# A nanobody against a Sterolibacteriaceae thioesterase

The surface this nanobody covers combines a stretch of helix, neighbouring strands and the loops around them. It belongs to a thioesterase from Sterolibacteriaceae.

Target sequence: MFGQPFQFAISRQLSTLPTVPMKFDPRRLAAGAYPFAMTVEPRFADMDIVKHINNLAVAEYYEEARVRFLMEVLGEDFLFRAREFRLLVARASYDYLHEARYPTPLEVRAGIARLGRSSFDLAMALFQDERCIGLADVVKVHLVAGKPAPLPAELRAQLESRALRLAPTG

Starting nanobody: QLQLVESGGGLVQAGGSLRLSCTASGSIRIEGWFRQGPGKEREFVAYITLRFGLPYYADSVKGRFTISRDNAKNTLYLQMNSLKSEDTAVYYCAALEDSNDLESVWGKGTRVTVSS

In silico complex, binder last:
């Protein structure tokens, strides 16, 4: 039966698997690392046939949180304005650490992991029952007239003020 | 071709009410209302999230306007109460920036005129 998308349910053998490099900073699992939070009330329709919240619904929880976060950081004018300014999603990745369960509320948290010249990395984490059950990462690229362009200084400052707050390594 | 139709506009007295509708064909995800008043830039009015129905309003319309959505009909609504002359505008519905091509999802708009 399905607990994960088929691309993530390949094989969990096996005592002889090679060591897999860590794909994320384990400090990402702490709710306090993130300056933004949004509560999600899961709906009955979000469940799959095995009565767990399906991964497509989880991806949509992240999407809603991303939009809410960016509206709070950048304002409506930068997200909806009819001018050459755009923020394109260039890449998204998802780590499903534990199954999401209905009907317990979830919390999506968000923060900025990296600022480039024309791009930034949005880091997100999904919590349920005070446990991190997933991670998501999105790269956004600033475009002017269809071309990458430097993040305006005001936008850069707002993004910096929402950076992740990771505990010291140790 | 994408089909996005706003309706419900008209002439109304100050203090009155109107309900706008936006219907989209196919898989277009309409989530926001915008308006453009005479001689003004297009401005944000309200949005509602597709999945969870969380509304968000511009300060100028809070408490007077209510956004809602019927996902089965792929229809977005804007209930406008206590209308003021400054609400006079052409009203548009649109998808959020995450739809990759916001310009292709703008409708023709519906005109609201509030007489004082």

Numbering runs sequentially along each chain, not by an antibody scheme. All structures and outcomes are computed predictions, untested by experiment. Each variant is built on, and compared with, the best design so far, called the current lead.

## The base of CDR3

I'd call S104A a predicted winner for binding. The starting nanobody has no reliably modelled position on the target, whereas this variant settles with binder A104 against target F80. Removing the serine hydroxyl plausibly makes a better neighbour for an aromatic ring. The variant becomes the current lead.

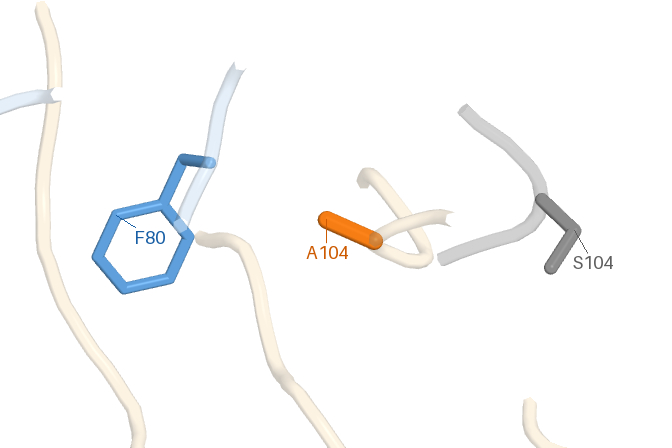
S104A beside target F80, with the old binder laid onto the new pose, the old side chain gray, the new one orange and the target blue. These views use one predicted model apiece and draw its polar contacts as dashes; the discussion ignores those that don't recur across predictions.

## CDR2 and the target helix

P55Y is likely detrimental to binding relative to the current lead. Binder P55 has no lasting contact with the target, yet with tyrosine there the complex can no longer be placed reliably. Lost contacts at this position cannot explain that, though the bulky ring may be hard to accommodate. Proline stays.

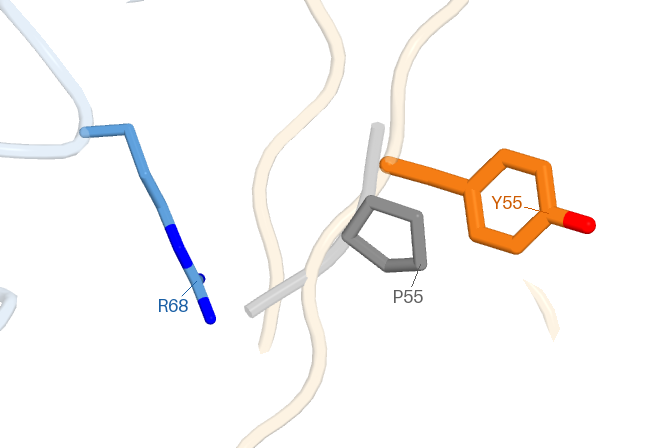
P55Y, shown with target R68.

The F52R mutant should bind about as well as the current lead. Binder F52 lies against target E60, Y61 and E64. Arginine keeps Y61, forms a salt bridge with target D46 and makes backbone-mediated hydrogen bonds with target E41 and R43. It also presses against the like-charged R43, which may offset those gains. The swap is not kept.

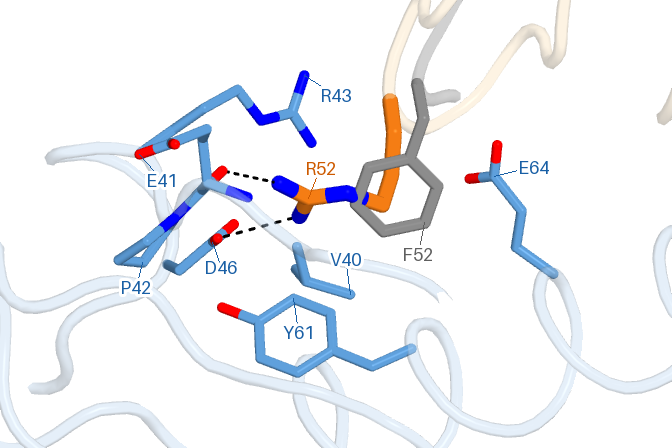
F52R among target E41, R43, D46, Y61 and E64.

In this binder, L54Q/P55Q is predicted to leave binding essentially unchanged. Binder L54 rests on target E64, while Q54 only grazes target E64 and R68, and position 55 remains out of steady contact. Elsewhere, contacts are traded: binder N100 gains a backbone hydrogen bond with target V89, for example, while binder L96 leaves target L79. Neither swap is carried forward.

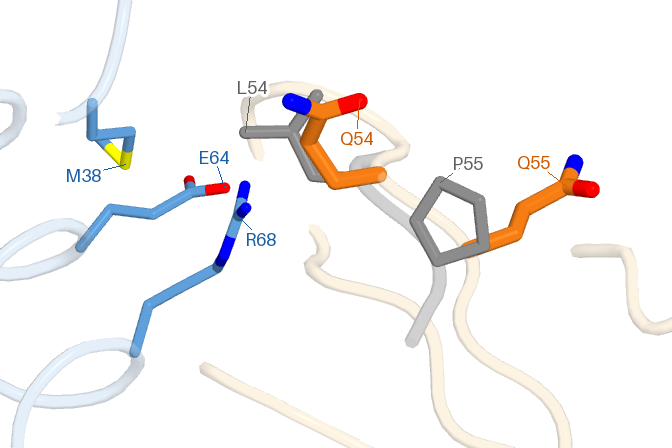
L54Q/P55Q with target M38, E64 and R68.

## CDR1 and CDR3, between helix and strand

As a result of I30A/N100D, predicted affinity drops. Binder I30 sits against target V67, a hydrophobic contact that alanine loses. Binder position 100 exchanges packing with target L88 and V89 for a salt bridge to target R66. The lost nonpolar contact may outweigh the new charge pair, but the two swaps cannot be judged separately. The current lead stands.

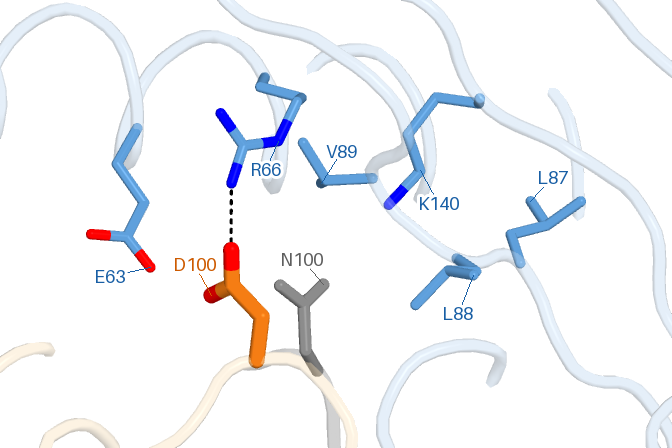
N100D with target E63, R66, L88, V89 and K140.

With E31M in place, the target is expected to be engaged about as well as by the current lead. Binder E31 only brushes target F80, and methionine finds no steady partner. The position seems to contribute little in this pose, and glutamate stays.

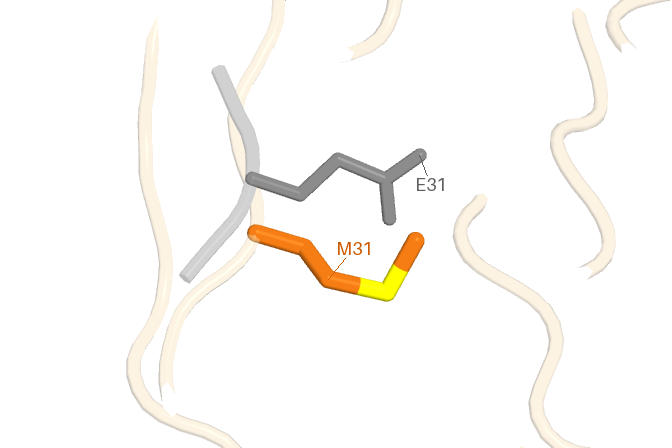
E31M, with no target residue near enough to draw.

I'd call R29Y neutral for predicted binding. Binder R29 forms a salt bridge with target E63, whereas tyrosine lies against target E63 and V67. Packing apparently compensates for the lost charge pair, and the current lead is unchanged.

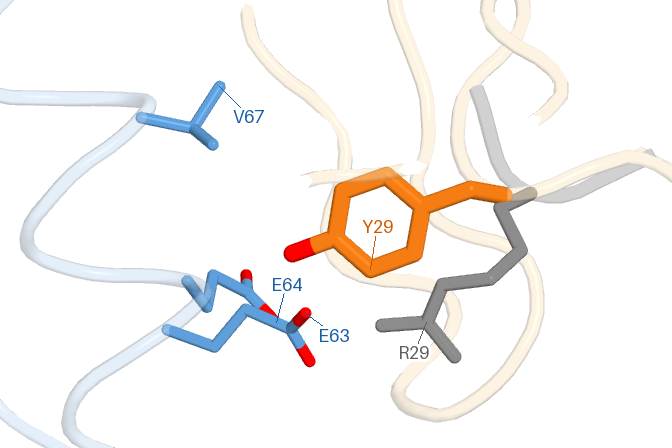
R29Y beside target E63, E64 and V67.

Y56F/L102R is likely neutral for binding compared with the current lead. Binder Y56 touches target R68 and E76, and phenylalanine retains only E76. Binder L102 leans on target R86, which the like-charged R102 scarcely reaches. The contacts alone do not explain why these losses are tolerated. Both swaps are set aside.

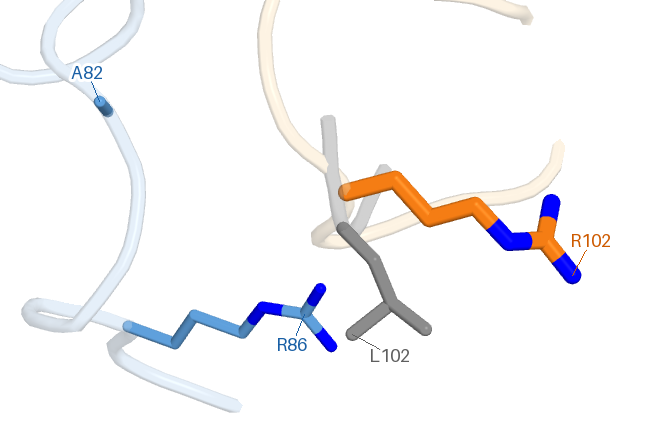
L102R with target A82 and R86.

The R29Y/E103R mutant should bind more avidly than the current lead. Binder Y29 again replaces a salt bridge with packing on target E63 and V67, now adding a hydrogen bond to the E63 backbone. Binder position 103 gives up its salt bridge with target R83 and lies against target R86, despite their like charges.

Since R29Y alone is neutral, E103R makes the difference, either by itself or together with the tyrosine. Its own contacts look unpromising, so the benefit may come from the accompanying shift in pose. Binder S99 now hydrogen-bonds through its backbone to target R66, binder N100 pairs backbones with target V89, and binder D101 forms a salt bridge with target R86. Both swaps join S104A in the current lead.

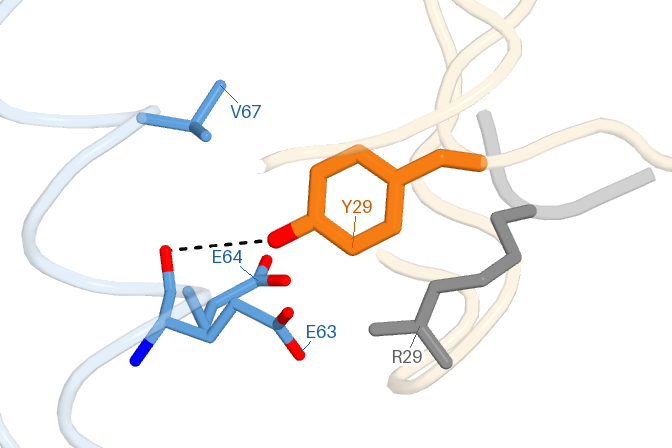
R29Y, shown with target E63, E64 and V67.

In this binder, N100D/L102N boosts predicted binding. At binder position 100, a hydrogen bond to target R66 becomes a salt bridge, although the backbone bond to target V89 goes and the new charge sits near target E63. Binder N102 hydrogen-bonds to the backbone of target L87, which L102 bonds with and rests against, and it now touches target L79.

Polar side chains may suit this mix of charges and exposed backbone, but neither swap is isolated. Notice that N100D also belongs to a losing variant, with a different partner swap and an earlier pose. This pair is carried forward.

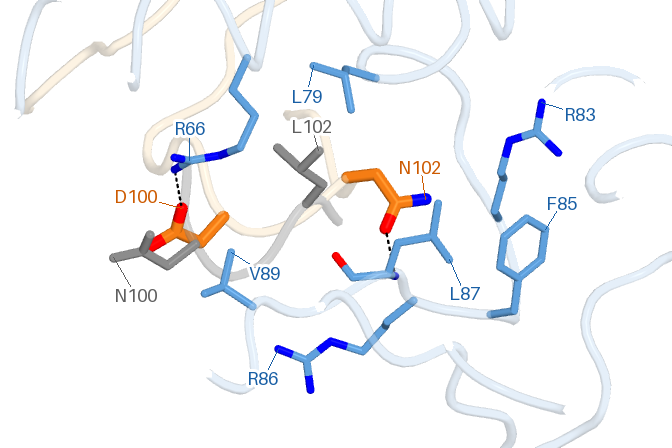
N100D/L102N among target R66, L79, R86, L87 and V89.

## Around the helix face

As a result of F52Q, some modelled affinity is lost. Binder F52 by now spans target V40, R43, E60, Y61 and E64. Glutamine keeps V40 and E64 and adds backbone-mediated hydrogen bonds, but loses the rest. Arginine, tolerated here in an earlier lead, does reach target R43 and Y61, so the position probably needs a side chain large enough to cover this patch. Phenylalanine stays.

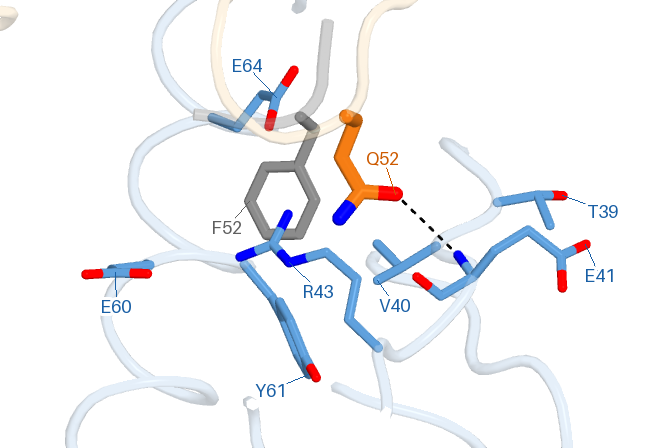
F52Q among target V40, E41, R43, E60, Y61 and E64.

With S99P in place, the target is predicted to be engaged better than by the current lead. Binder S99 touches and hydrogen-bonds to target E63, while proline merely skims target V67 and L79. The contacts do not account for the gain. Proline restricts the backbone, so it may hold CDR3 in a favorable shape. S99P enters the current lead.

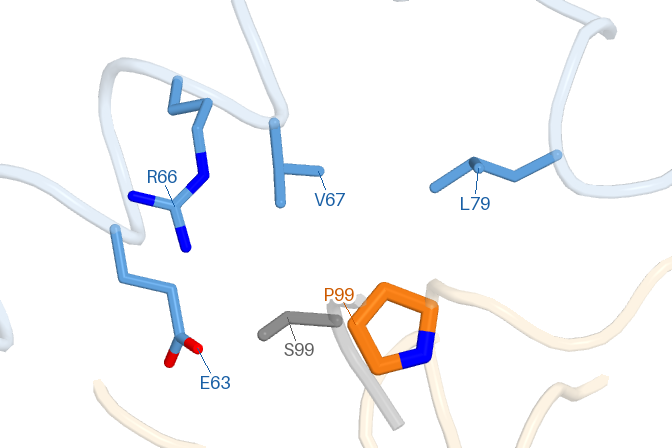
S99P with target E63, R66, V67 and L79.

I'd call E31M/L54A a predicted loser for binding. Binder position 31 brushes target F80 with either side chain. Binder L54 lies against target M38 and E64, and alanine loses both, while binder F52 slips off target R43. Shortening the leucine is the likelier cause, although E31M is tested alone only in an earlier pose. The pair is dropped.

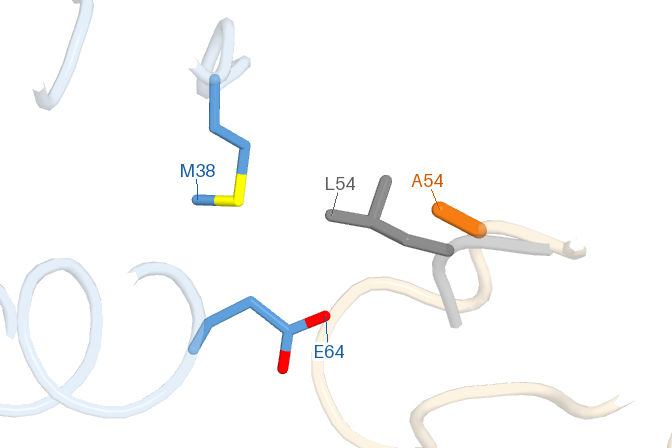
L54A beside target M38 and E64.

E31M/T49S is likely detrimental to binding relative to the current lead. Binder M31 loses the faint contact with target F80. Binder S49 preserves threonine's hydrogen bond to target E64 but not its packing there, and binder F52 leaves target V40. The threonine methyl group may help seat CDR2, but E31M appears in both of these losing pairs and could share the blame. Neither swap is kept.

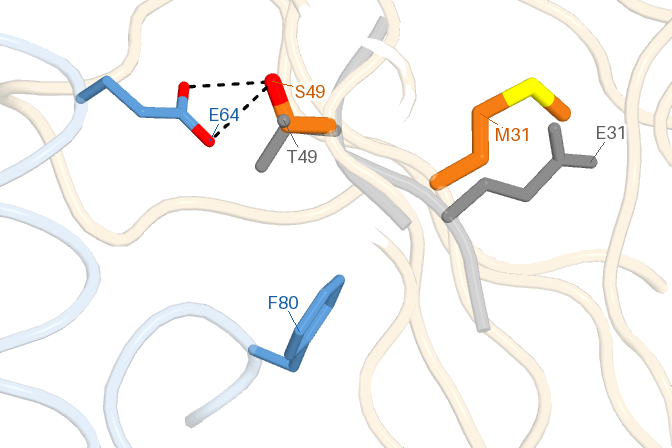
E31M/T49S with target E64 and F80.

The L50I mutant should bind much as the current lead does. Neither side chain has a steady target contact, which fits a quiet exchange between similar hydrophobic residues. Contacts gained elsewhere, including binder L96 with target F80, bring no clear predicted advantage. Leucine stays.

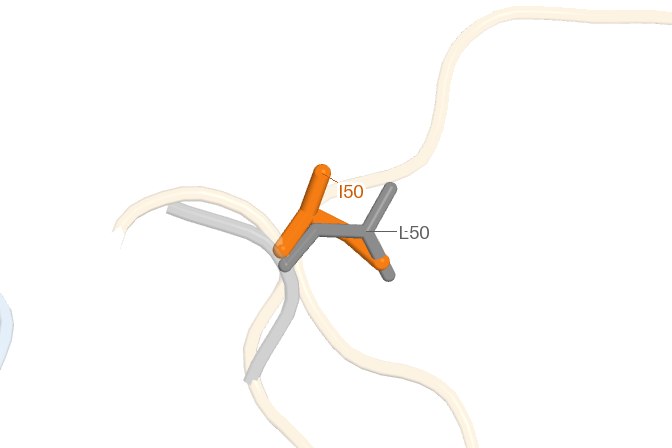
L50I, with no target residue near enough to draw.

## The whole interface

The best design overall carries R29Y/S99P/N100D/L102N/E103R/S104A. It is predicted to bind far better than the starting nanobody, and its interface is modelled with confidence.

Final sequence: QLQLVESGGGLVQAGGSLRLSCTASGSIYIEGWFRQGPGKEREFVAYITLRFGLPYYADSVKGRFTISRDNAKNTLYLQMNSLKSEDTAVYYCAALEDPDDNRAVWGKGTRVTVSS

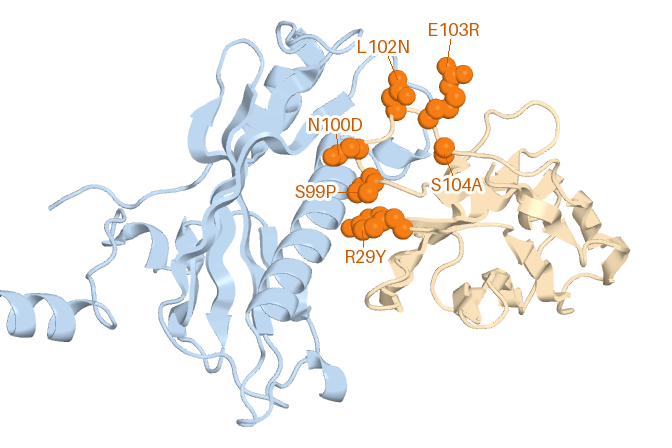
The final complex, with the target pale blue, the binder pale orange and side chains that differ from the start as orange spheres.

The predictions favor a hydrophobic cradle around target L79 and F80. Binder I30, F34, Y47, A94, L96, A104 and W106 supply it, and alanine is preferred to serine at 104.

Along the target helix, they favor packing combined with polar bonds. Binder R51 forms salt bridges with target E60 and E63, binder Y29 covers target E63 and V67, and binder Y47 and Y56 meet target R68. Binder position 52 does well with a large side chain such as phenylalanine, probably supported by threonine at 49 and leucine at 54.

In CDR3, the favored combination is proline at 99, polar residues from 100 to 102 and arginine at 103. In the final model, binder D100 takes target K140 as its salt-bridge partner instead of R66, and binder residues 100 to 102 make hydrogen bonds across target R83 and R86.

On the binder, the predictions argue against tyrosine at 55 and glutamine at 52. Less certainly, because these swaps come in pairs, they also discourage trimming I30, T49 or L54 to smaller side chains that give up packing against the target.